Researcher: What surface does the binder cover? The target is glucose-1-phosphate thymidylyltransferase from Kryptobacter tengchongensis, possibly just one domain of it.

Target: MFVGLTMGDHSKSGINLMFNTGTVVGVSCNIYGAGLPPKFIPSFSWGGAEDGFVTYRIDKAIEVAKRVMARRKVQFTEVDEKLFRKVFELTQEERERNGVKD

Starting 76-residue minibinder: QSFRISAAEFDRQVERLAESAPPDERVVVAGRYAALVYLTNGGPPNASMVRHMRELAESDAPEEYREQAREFLAAQ

Predicted structure:
């Protein structure tokens, strides 16, 4: 279990940001598979280099966020939901321009 | 699995969120979003997230938000 978890937490002591080469990744992305992902992965993208990307459904992203925050003993509030939904709205055009399917 | 948002993209997003909010709510919006991203994307927060959480902790926001921001900053 060591290598997989460690690779997710690159040299930045957590999640590999890994994108030493200037790749930009948005919020609430789920990226998997082999290959070289694009240099820009918009917020709420689900997929990878081989399969392409689809929109990570906002209701699912919120459900996951609630669970993650609850495990850290943090309440997910109405303000949090409004922020997440607003970012989802603000990033819609980026997903469209970058081929992220609905 | 999940990827961390890059610092540049976080800065761009928080700027857009703050600009879309009433002026008197911008500190809460930016700081709470920083905390939200930190909690949901894993790993240590970047300098921009820390800055926004510190500004929230030192603001006139409701105590719940200020206390939570202080707790996150203390864990760093």
């Amino acid at each position: 279990m060591f290598v997989g978890l460690t690779m997710g937490d690159h040299s930045k002591s957590g999640i590999n940001l890994m994108f030493n080469t200037g790749t930009v990744v948005g919020v609430s992305c789920n990226i998997y598979g082999a290959g070289l992902p694009p240099k820009f992965i918009p917020s709420f993208s689900w997929g990878g280099a081989e399969d392409g990307f689809v929109t990570y459904r906002i209701d699912k992203a919120i459900e996951v966020a609630k669970r993650v925050m609850a495990r850290r003993k943090v309440q997910f509030t109405e303000v949090d939901e409004k922020l997440f939904r607003k970012v989802f709205e603000l990033t819609q055009e980026e997903r469209e321009r970058n081929g992220v399917k609905d | 699995q999940s990827f961390r948002i890059s610092a540049a993209e976080f800065d761009r997003q928080v700027e857009r969120l703050a600009e879309s909010a009433p002026p008197d709510e911008r500190v809460v919006v930016a700081g709470r979003y920083a905390a939200l991203v930190y909690l949901t994307n894993g790993g240590p927060p970047n300098a921009s997230m820390v800055r926004h959480m510190r500004e929230l902790a030192e603001s006139d926001a409701p105590e719940e938000y200020r206390e939570q921001a202080r707790e996150f900053l203390a864990a760093q």

Modeller: It covers a largely hydrophobic face, formed by target helices carrying Ala65, Met69, Leu83 and Val87 and a loop running from Val24 to Ile31. The target's Asp80 and Glu94 offer charged partners. The structures and binding effects here are all computed, and would need experiments to confirm them.

Researcher: In the binder, loop residue Arg4 grazes the target's Val25, and Tyr65 in helix 4 rests on Val79. Does mutating arginine 4 to isoleucine, with tyrosine 65 to valine, weaken or strengthen binding?

Modeller: It weakens predicted binding greatly, leaving no reliable placement on the target. Valine may be too short to reach Val79, but either mutation could be responsible.

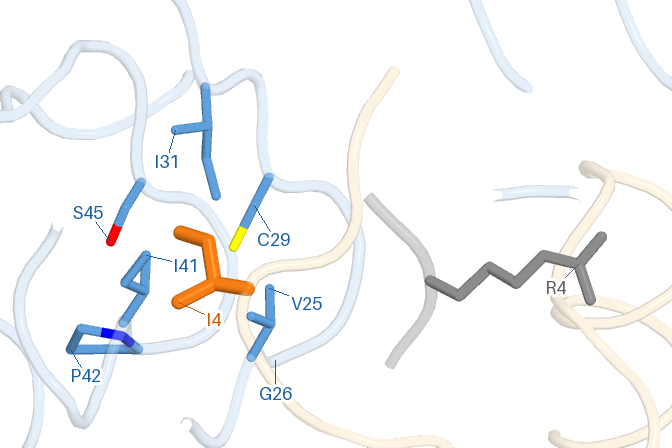
Arginine 4 to isoleucine, overlaid on the earlier pose near Val25 and Ile31, with the old side chain gray, the new orange and target residues blue. Here and below, any dashes link polar atoms that lie close in one sampled model; the text follows the consensus of the predictions, so the two can differ.

Researcher: Thr40 in helix 2 sits against the target's Ala65 and Met69. Would threonine 40 to leucine mature affinity?

Modeller: No, predicted affinity erodes. Leucine keeps Ala65 and reaches His10, Val68 and Phe84, but the binder's Tyr33, Leu39 and Phe72 lose contact with Leu83, Met69 and Val74 respectively. In this candidate, the extra bulk seems to cost packing elsewhere.

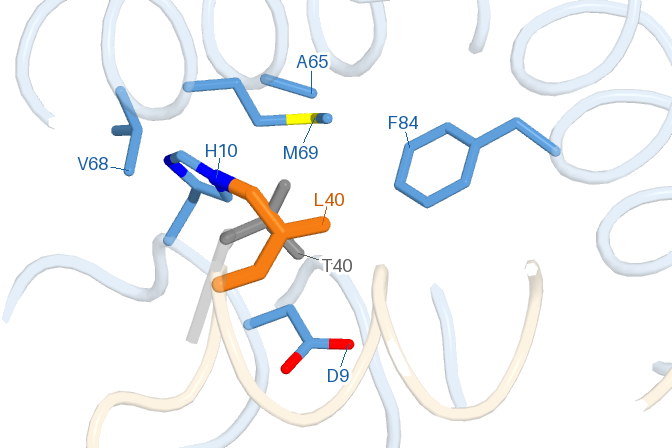
Threonine 40 to leucine, with the target's His10, Ala65, Val68, Met69 and Phe84.

Researcher: Arg16 in helix 1 lies against the target's Leu90, hydrogen-bonds to its backbone and forms a salt bridge with Glu94. Does arginine 16 to glutamine make the binder less effective?

Modeller: Yes, less effective in the prediction. Glutamine only brushes Leu90, and the hydrogen bond and salt bridge disappear. This site probably needs arginine's reach and positive charge.

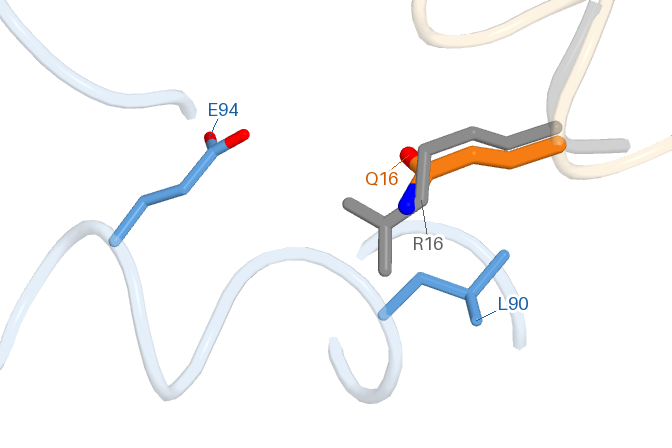
Arginine 16 to glutamine, with the target's Leu90 and Glu94.

Researcher: Phe3, in the binder's opening loop, nestles against the target's Val25 and Ile31. Is phenylalanine 3 to tyrosine beneficial, detrimental or neutral?

Modeller: Beneficial, as modelled, so this candidate becomes the current lead. The ring keeps the same hydrophobic partners. The added hydroxyl has no evident hydrogen bond, so the contacts leave the gain unexplained.

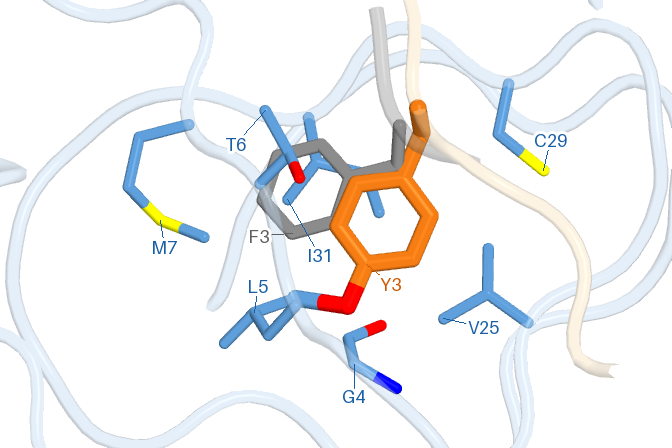
Phenylalanine 3 to tyrosine, with target residues including Val25 and Ile31.

Researcher: In helix 2, Ala35 has no steady partner, while Thr40 touches the target's Ala65 and Met69. Does alanine 35 to leucine, with threonine 40 to leucine, weaken or strengthen binding?

Modeller: It strengthens predicted binding greatly, and both mutations join Tyr3 in the current lead. Leu35 skims Val74, and Leu40 meets Ala65, Val68 and Phe84. The binder's Tyr65 gains Thr77, though some packing on Leu83 and Phe76 goes. Leu40 was unfavorable without Tyr3 and Leu35, so its value appears to depend on its surroundings, and neither new leucine can take sole credit.

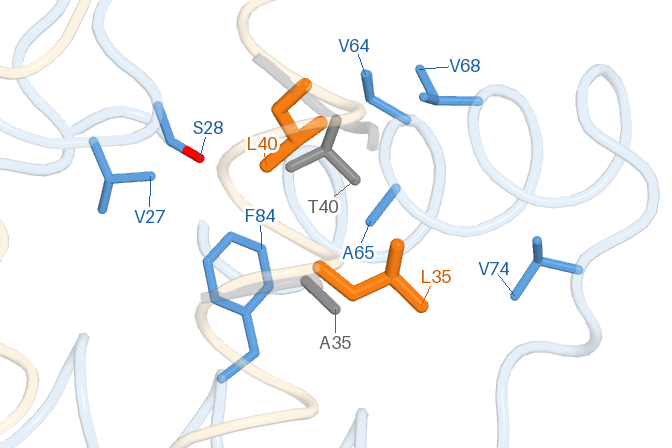
Alanine 35 to leucine and threonine 40 to leucine, with the target's Ala65, Val68, Val74 and Phe84.

Researcher: Asn41, also in helix 2, makes no lasting contact with the target. Would asparagine 41 to glutamate be an affinity-maturing mutation?

Modeller: No, computed affinity falls sharply, and the binder has no dependable pose. Interface contacts don't explain this, though the mutation might disturb the binder's own fold.

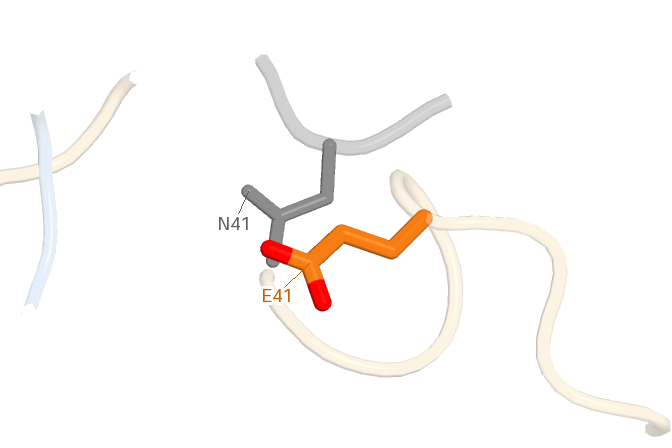
Asparagine 41 to glutamate, overlaid on the earlier pose, with no target residue close enough to draw.

Researcher: The binder's Gln1 makes a backbone-to-backbone hydrogen bond with Ile31, and Tyr33 in helix 2 covers the target's Leu83, Phe84 and Val87. Is it less effective with glutamine 1 to lysine and tyrosine 33 to arginine?

Modeller: Yes, it is predicted to be far less effective. Lys1 has no steady partner, and Arg33 retains only Val87. The binder shifts, losing contacts with the target's Val24, Gly26 and Ser43. Replacing a ring with a charge on a hydrophobic patch is a plausible cause, although the mutations aren't separated.

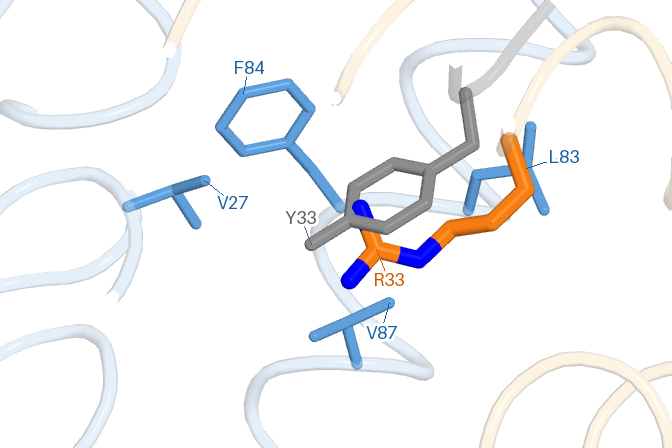
Tyrosine 33 to arginine, with the target's Val27, Leu83, Phe84 and Val87.

Researcher: Ser20 in helix 1 touches the target's Lys86, and Leu36 in helix 2 touches Met69 and Phe84. Which label fits serine 20 to glutamine with leucine 36 to valine: beneficial, detrimental or neutral?

Modeller: Detrimental, by the prediction. Gln20 hardly meets Lys86, while Val36 keeps both partners and adds Asp80. Valine is shorter and less suited to a helix, and glutamine may fit poorly, but the blame can't be divided.

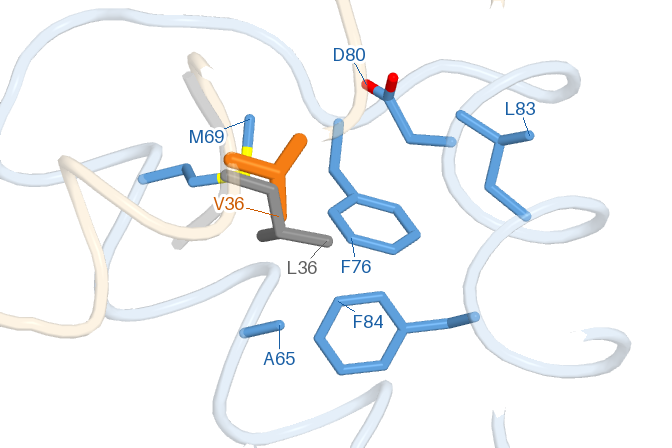
Leucine 36 to valine, with the target's Met69, Asp80 and Phe84 among those drawn.

Researcher: Gln68 in helix 4 lightly touches the target's Val74 and Gln75. Does glutamine 68 to glutamate weaken or strengthen binding?

Modeller: Neither; predicted binding is steady, and the current lead keeps Gln68. Glutamate makes the same glancing contacts, suggesting this edge position is exposed enough to tolerate a charge.

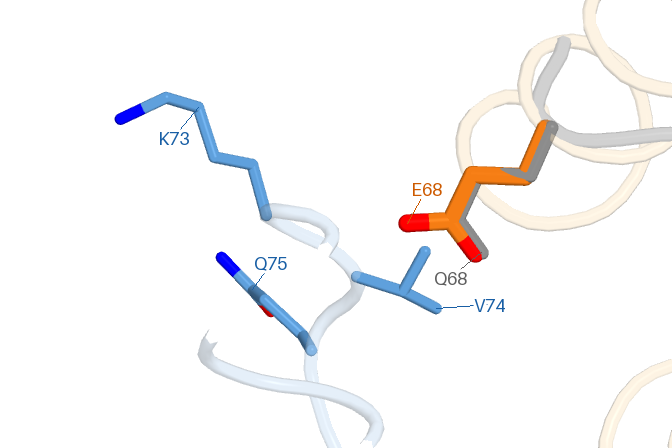
Glutamine 68 to glutamate, with the target's Lys73, Val74 and Gln75.

Researcher: The binder's Leu35 skims Val74, and its Leu40 contacts Ala65, Val68 and Phe84. Would leucine 35 to alanine, with leucine 40 to isoleucine, mature affinity?

Modeller: No, modelled affinity erodes badly. Ala35 loses Val74, and Ile40 loses Val68. The binder's Tyr33 also leaves Leu83 and Phe84, and its Arg32 loses a hydrogen bond to Gln75. Less bulk at 35, branching near the backbone at 40, or both may seat helix 2 less well.

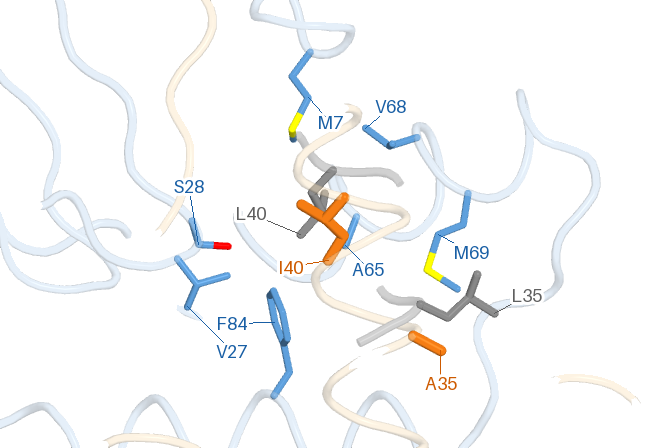
Leucine 35 to alanine and leucine 40 to isoleucine, with the target's Ala65, Val68 and Phe84.

Researcher: Arg32 in helix 2 forms a salt bridge with the target's Asp80 and a hydrogen bond to the backbone of Gln75. Does arginine 32 to isoleucine make the binder less effective?

Modeller: Yes, much less effective, as computed. The binder adopts a different pose, with Ile32 against Lys86 and Leu90. Isoleucine can make neither polar interaction, which suggests that arginine helps fix the binder's orientation.

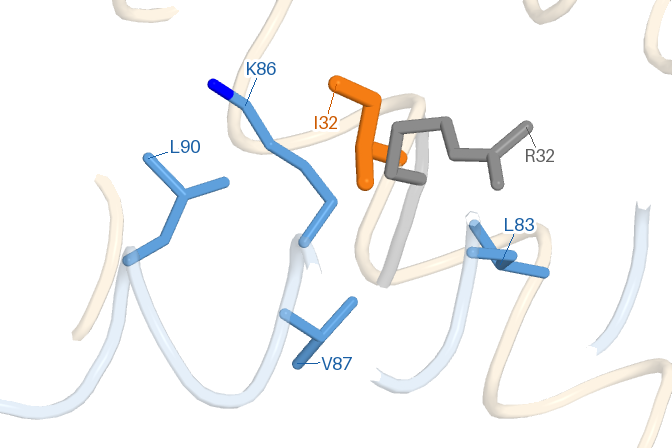
Arginine 32 to isoleucine, with the old binder overlaid on the new pose near the target's Lys86 and Leu90.

Researcher: Gln13 in helix 1 hydrogen-bonds to the target's Ser43, and Arg32 holds Asp80 and Gln75. How would you label glutamine 13 to phenylalanine with arginine 32 to glycine?

Modeller: Strongly detrimental to predicted binding. The pose is again different, with Phe13 against Val24, Gly26 and Phe40, and Gly32 just brushing Leu83 and Val87. Both positions lose their polar links, and glycine may also loosen the helix, so either could contribute.

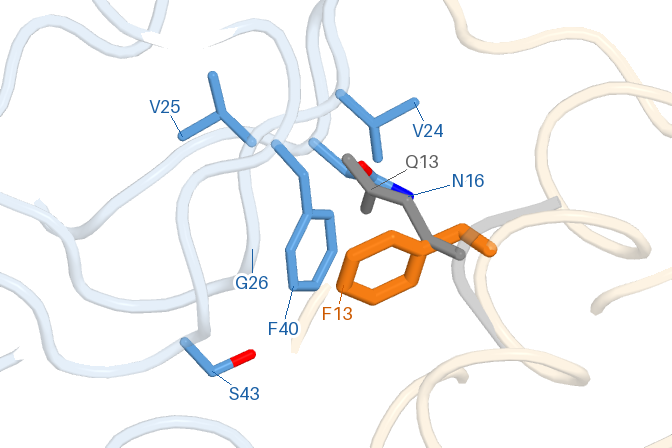
Glutamine 13 to phenylalanine, with the old binder overlaid on the new pose near the target's Val24, Gly26, Phe40 and Ser43.

Researcher: Take that same Gln13, bonded to the target's Ser43. Does glutamine 13 to tyrosine alone weaken or strengthen binding?

Modeller: The prediction is much weaker binding, with no trustworthy pose. Tyrosine can hydrogen-bond, but its rigid ring is probably too bulky here, which would also fit the phenylalanine candidate.

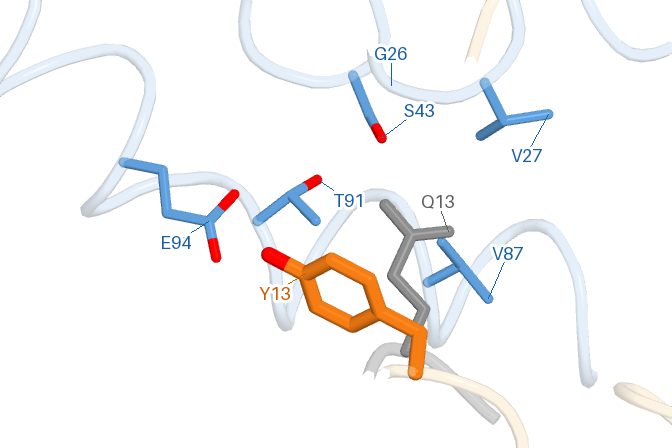
Glutamine 13 to tyrosine, overlaid on the earlier pose near the target's Val27, Ser43 and Val87.

Researcher: Leu17 in helix 1 fits against the target's Leu83, Lys86 and Val87. Would leucine 17 to phenylalanine count as affinity maturation?

Modeller: No, expected affinity drops steeply. Phenylalanine keeps Leu83 and Val87 but loses Lys86. The binder shifts, its Ile5 and Glu9 leaving the target's Gly26 and Val24. The ring stays hydrophobic yet seems too large for the space.

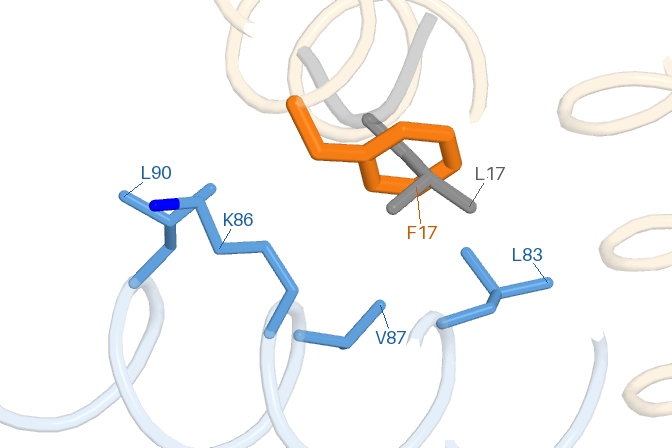
Leucine 17 to phenylalanine, with the target's Leu83, Lys86, Val87 and Leu90.

Researcher: The binder's Ser20 lies against the target's Lys86. Does serine 20 to methionine leave it less effective?

Modeller: Yes, far less effective in the model, which cannot place it with confidence. A long side chain may crowd this spot, consistent with the earlier candidate carrying Gln20.

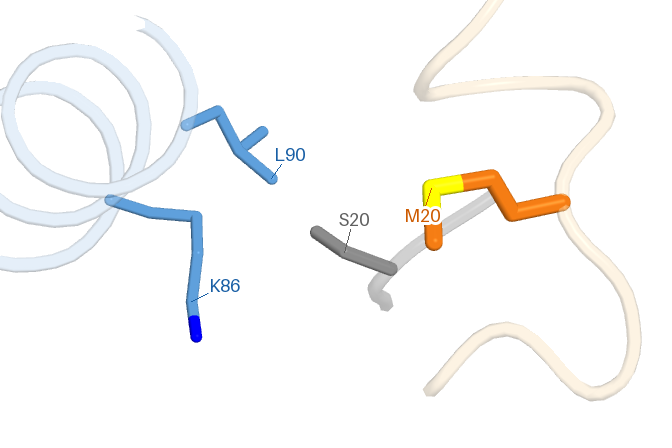
Serine 20 to methionine, overlaid on the earlier pose near the target's Lys86 and Leu90.

Researcher: Arg12 in helix 1 forms a salt bridge with the target's Glu94, and Leu35 skims Val74. Is arginine 12 to glutamate, with leucine 35 to tryptophan, beneficial, detrimental or neutral?

Modeller: Heavily detrimental, as predicted. Trp35 settles on Val74, but Glu12 puts a negative charge beside Glu94, and the pose shifts, breaking the hydrogen bond from the binder's Arg32 to Gln75. Repulsion is a likely contributor, though tryptophan's bulk may matter too.

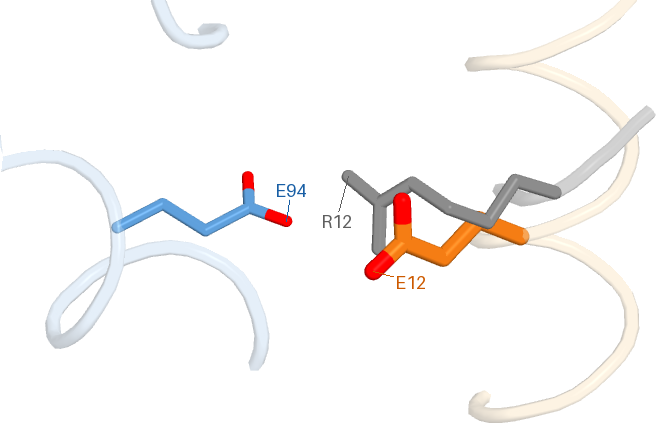
Arginine 12 to glutamate, with the target's Glu94.

Researcher: Asn46, in a binder loop, has no steady target partner. Does asparagine 46 to phenylalanine weaken or strengthen binding?

Modeller: It strengthens predicted binding, and Phe46 enters the current lead. It has no steady partner either, and the binder's Leu40 loses Ala65, so the contacts don't account for the improvement. An effect within the binder is possible.

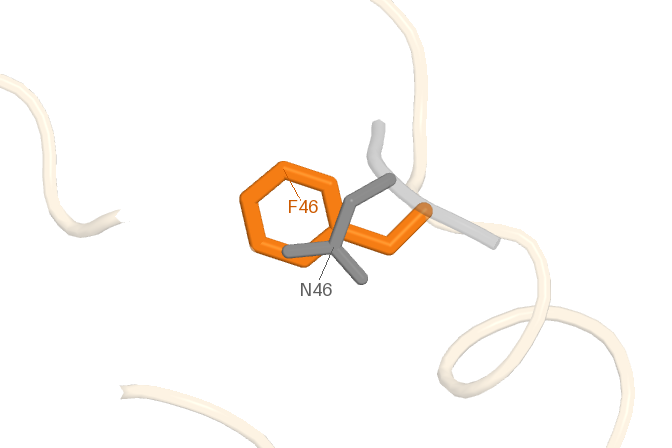
Asparagine 46 to phenylalanine, with no target residue close enough to draw.

Researcher: The binder's Leu40 now rests on the target's Val68. Would leucine 40 to methionine mature affinity?

Modeller: No, computed affinity stays flat, and Leu40 remains. Methionine keeps Val68 and adds Phe84. Both side chains are hydrophobic and unbranched near the backbone, so they probably fill the space comparably.

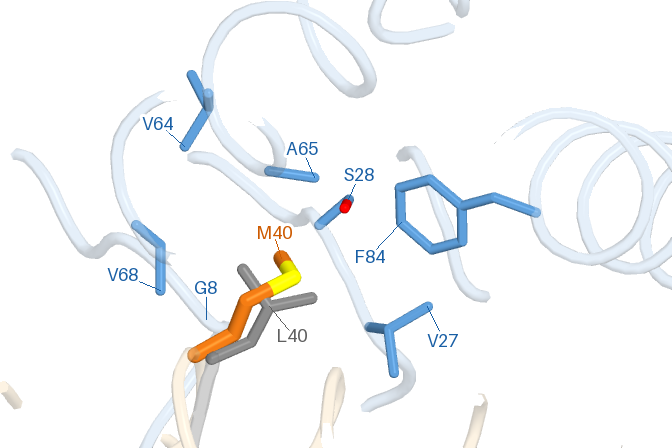
Leucine 40 to methionine, with target residues including Val68 and Phe84.

Researcher: In the current lead, Gln1 just grazes the target's Ser11. Does glutamine 1 to histidine make the binder less effective?

Modeller: No, it is predicted to be equally effective, and Gln1 stays. Histidine makes no lasting contact, so this terminal side chain probably contributes little.

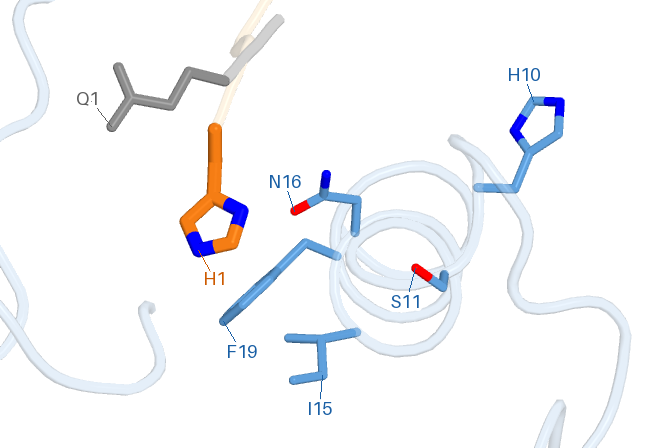
Glutamine 1 to histidine, with the target's His10, Ser11 and Asn16 among those drawn.

Researcher: Which design comes out best overall?

Modeller: The one combining phenylalanine 3 to tyrosine, alanine 35 to leucine, threonine 40 to leucine and asparagine 46 to phenylalanine. Its interface is modelled with confidence, and its predicted binding is far better than the start's.

Final design: QSYRISAAEFDRQVERLAESAPPDERVVVAGRYALLVYLLNGGPPFASMVRHMRELAESDAPEEYREQAREFLAAQ

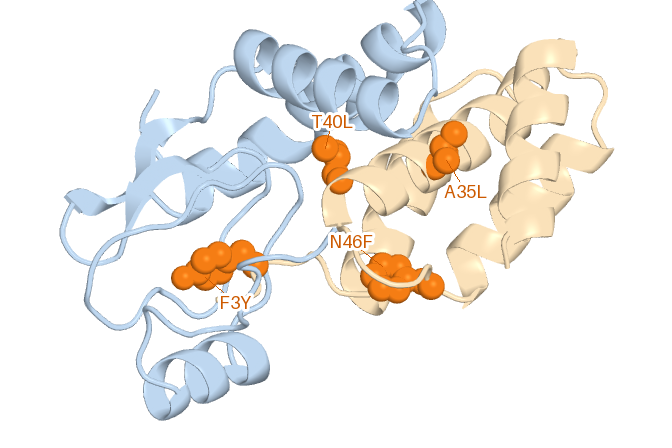
The whole final complex, with the target pale blue, the binder pale orange and side chains that differ from the start as orange spheres.

Researcher: What does this target want from a binder?

Modeller: The predictions favor a closely fitted hydrophobic center. The binder's Leu17 and Tyr33 cover the target's helix around Leu83 and Val87, while its Leu36, Leu39 and leucine or methionine at 40 cover Ala65, Val68 and Met69. Leu40 is favored in the company of Leu35 and Tyr3. At the edges, Tyr3 meets the target's Ile31 and Tyr65 meets Thr77 and Val79. Phe46 helps for reasons the contacts don't reveal.

They also favor specific polar links: binder arginines at 12 and 16 for Glu94, another at 32 for Asp80 and the Gln75 backbone, and glutamine at 13 for Ser43. They argue against removing those arginines, placing rings at 13 or 17, lengthening Ser20 or putting glutamate at 41. Extra contacts alone don't ensure better predicted binding, especially when a side chain displaces the rest of the interface.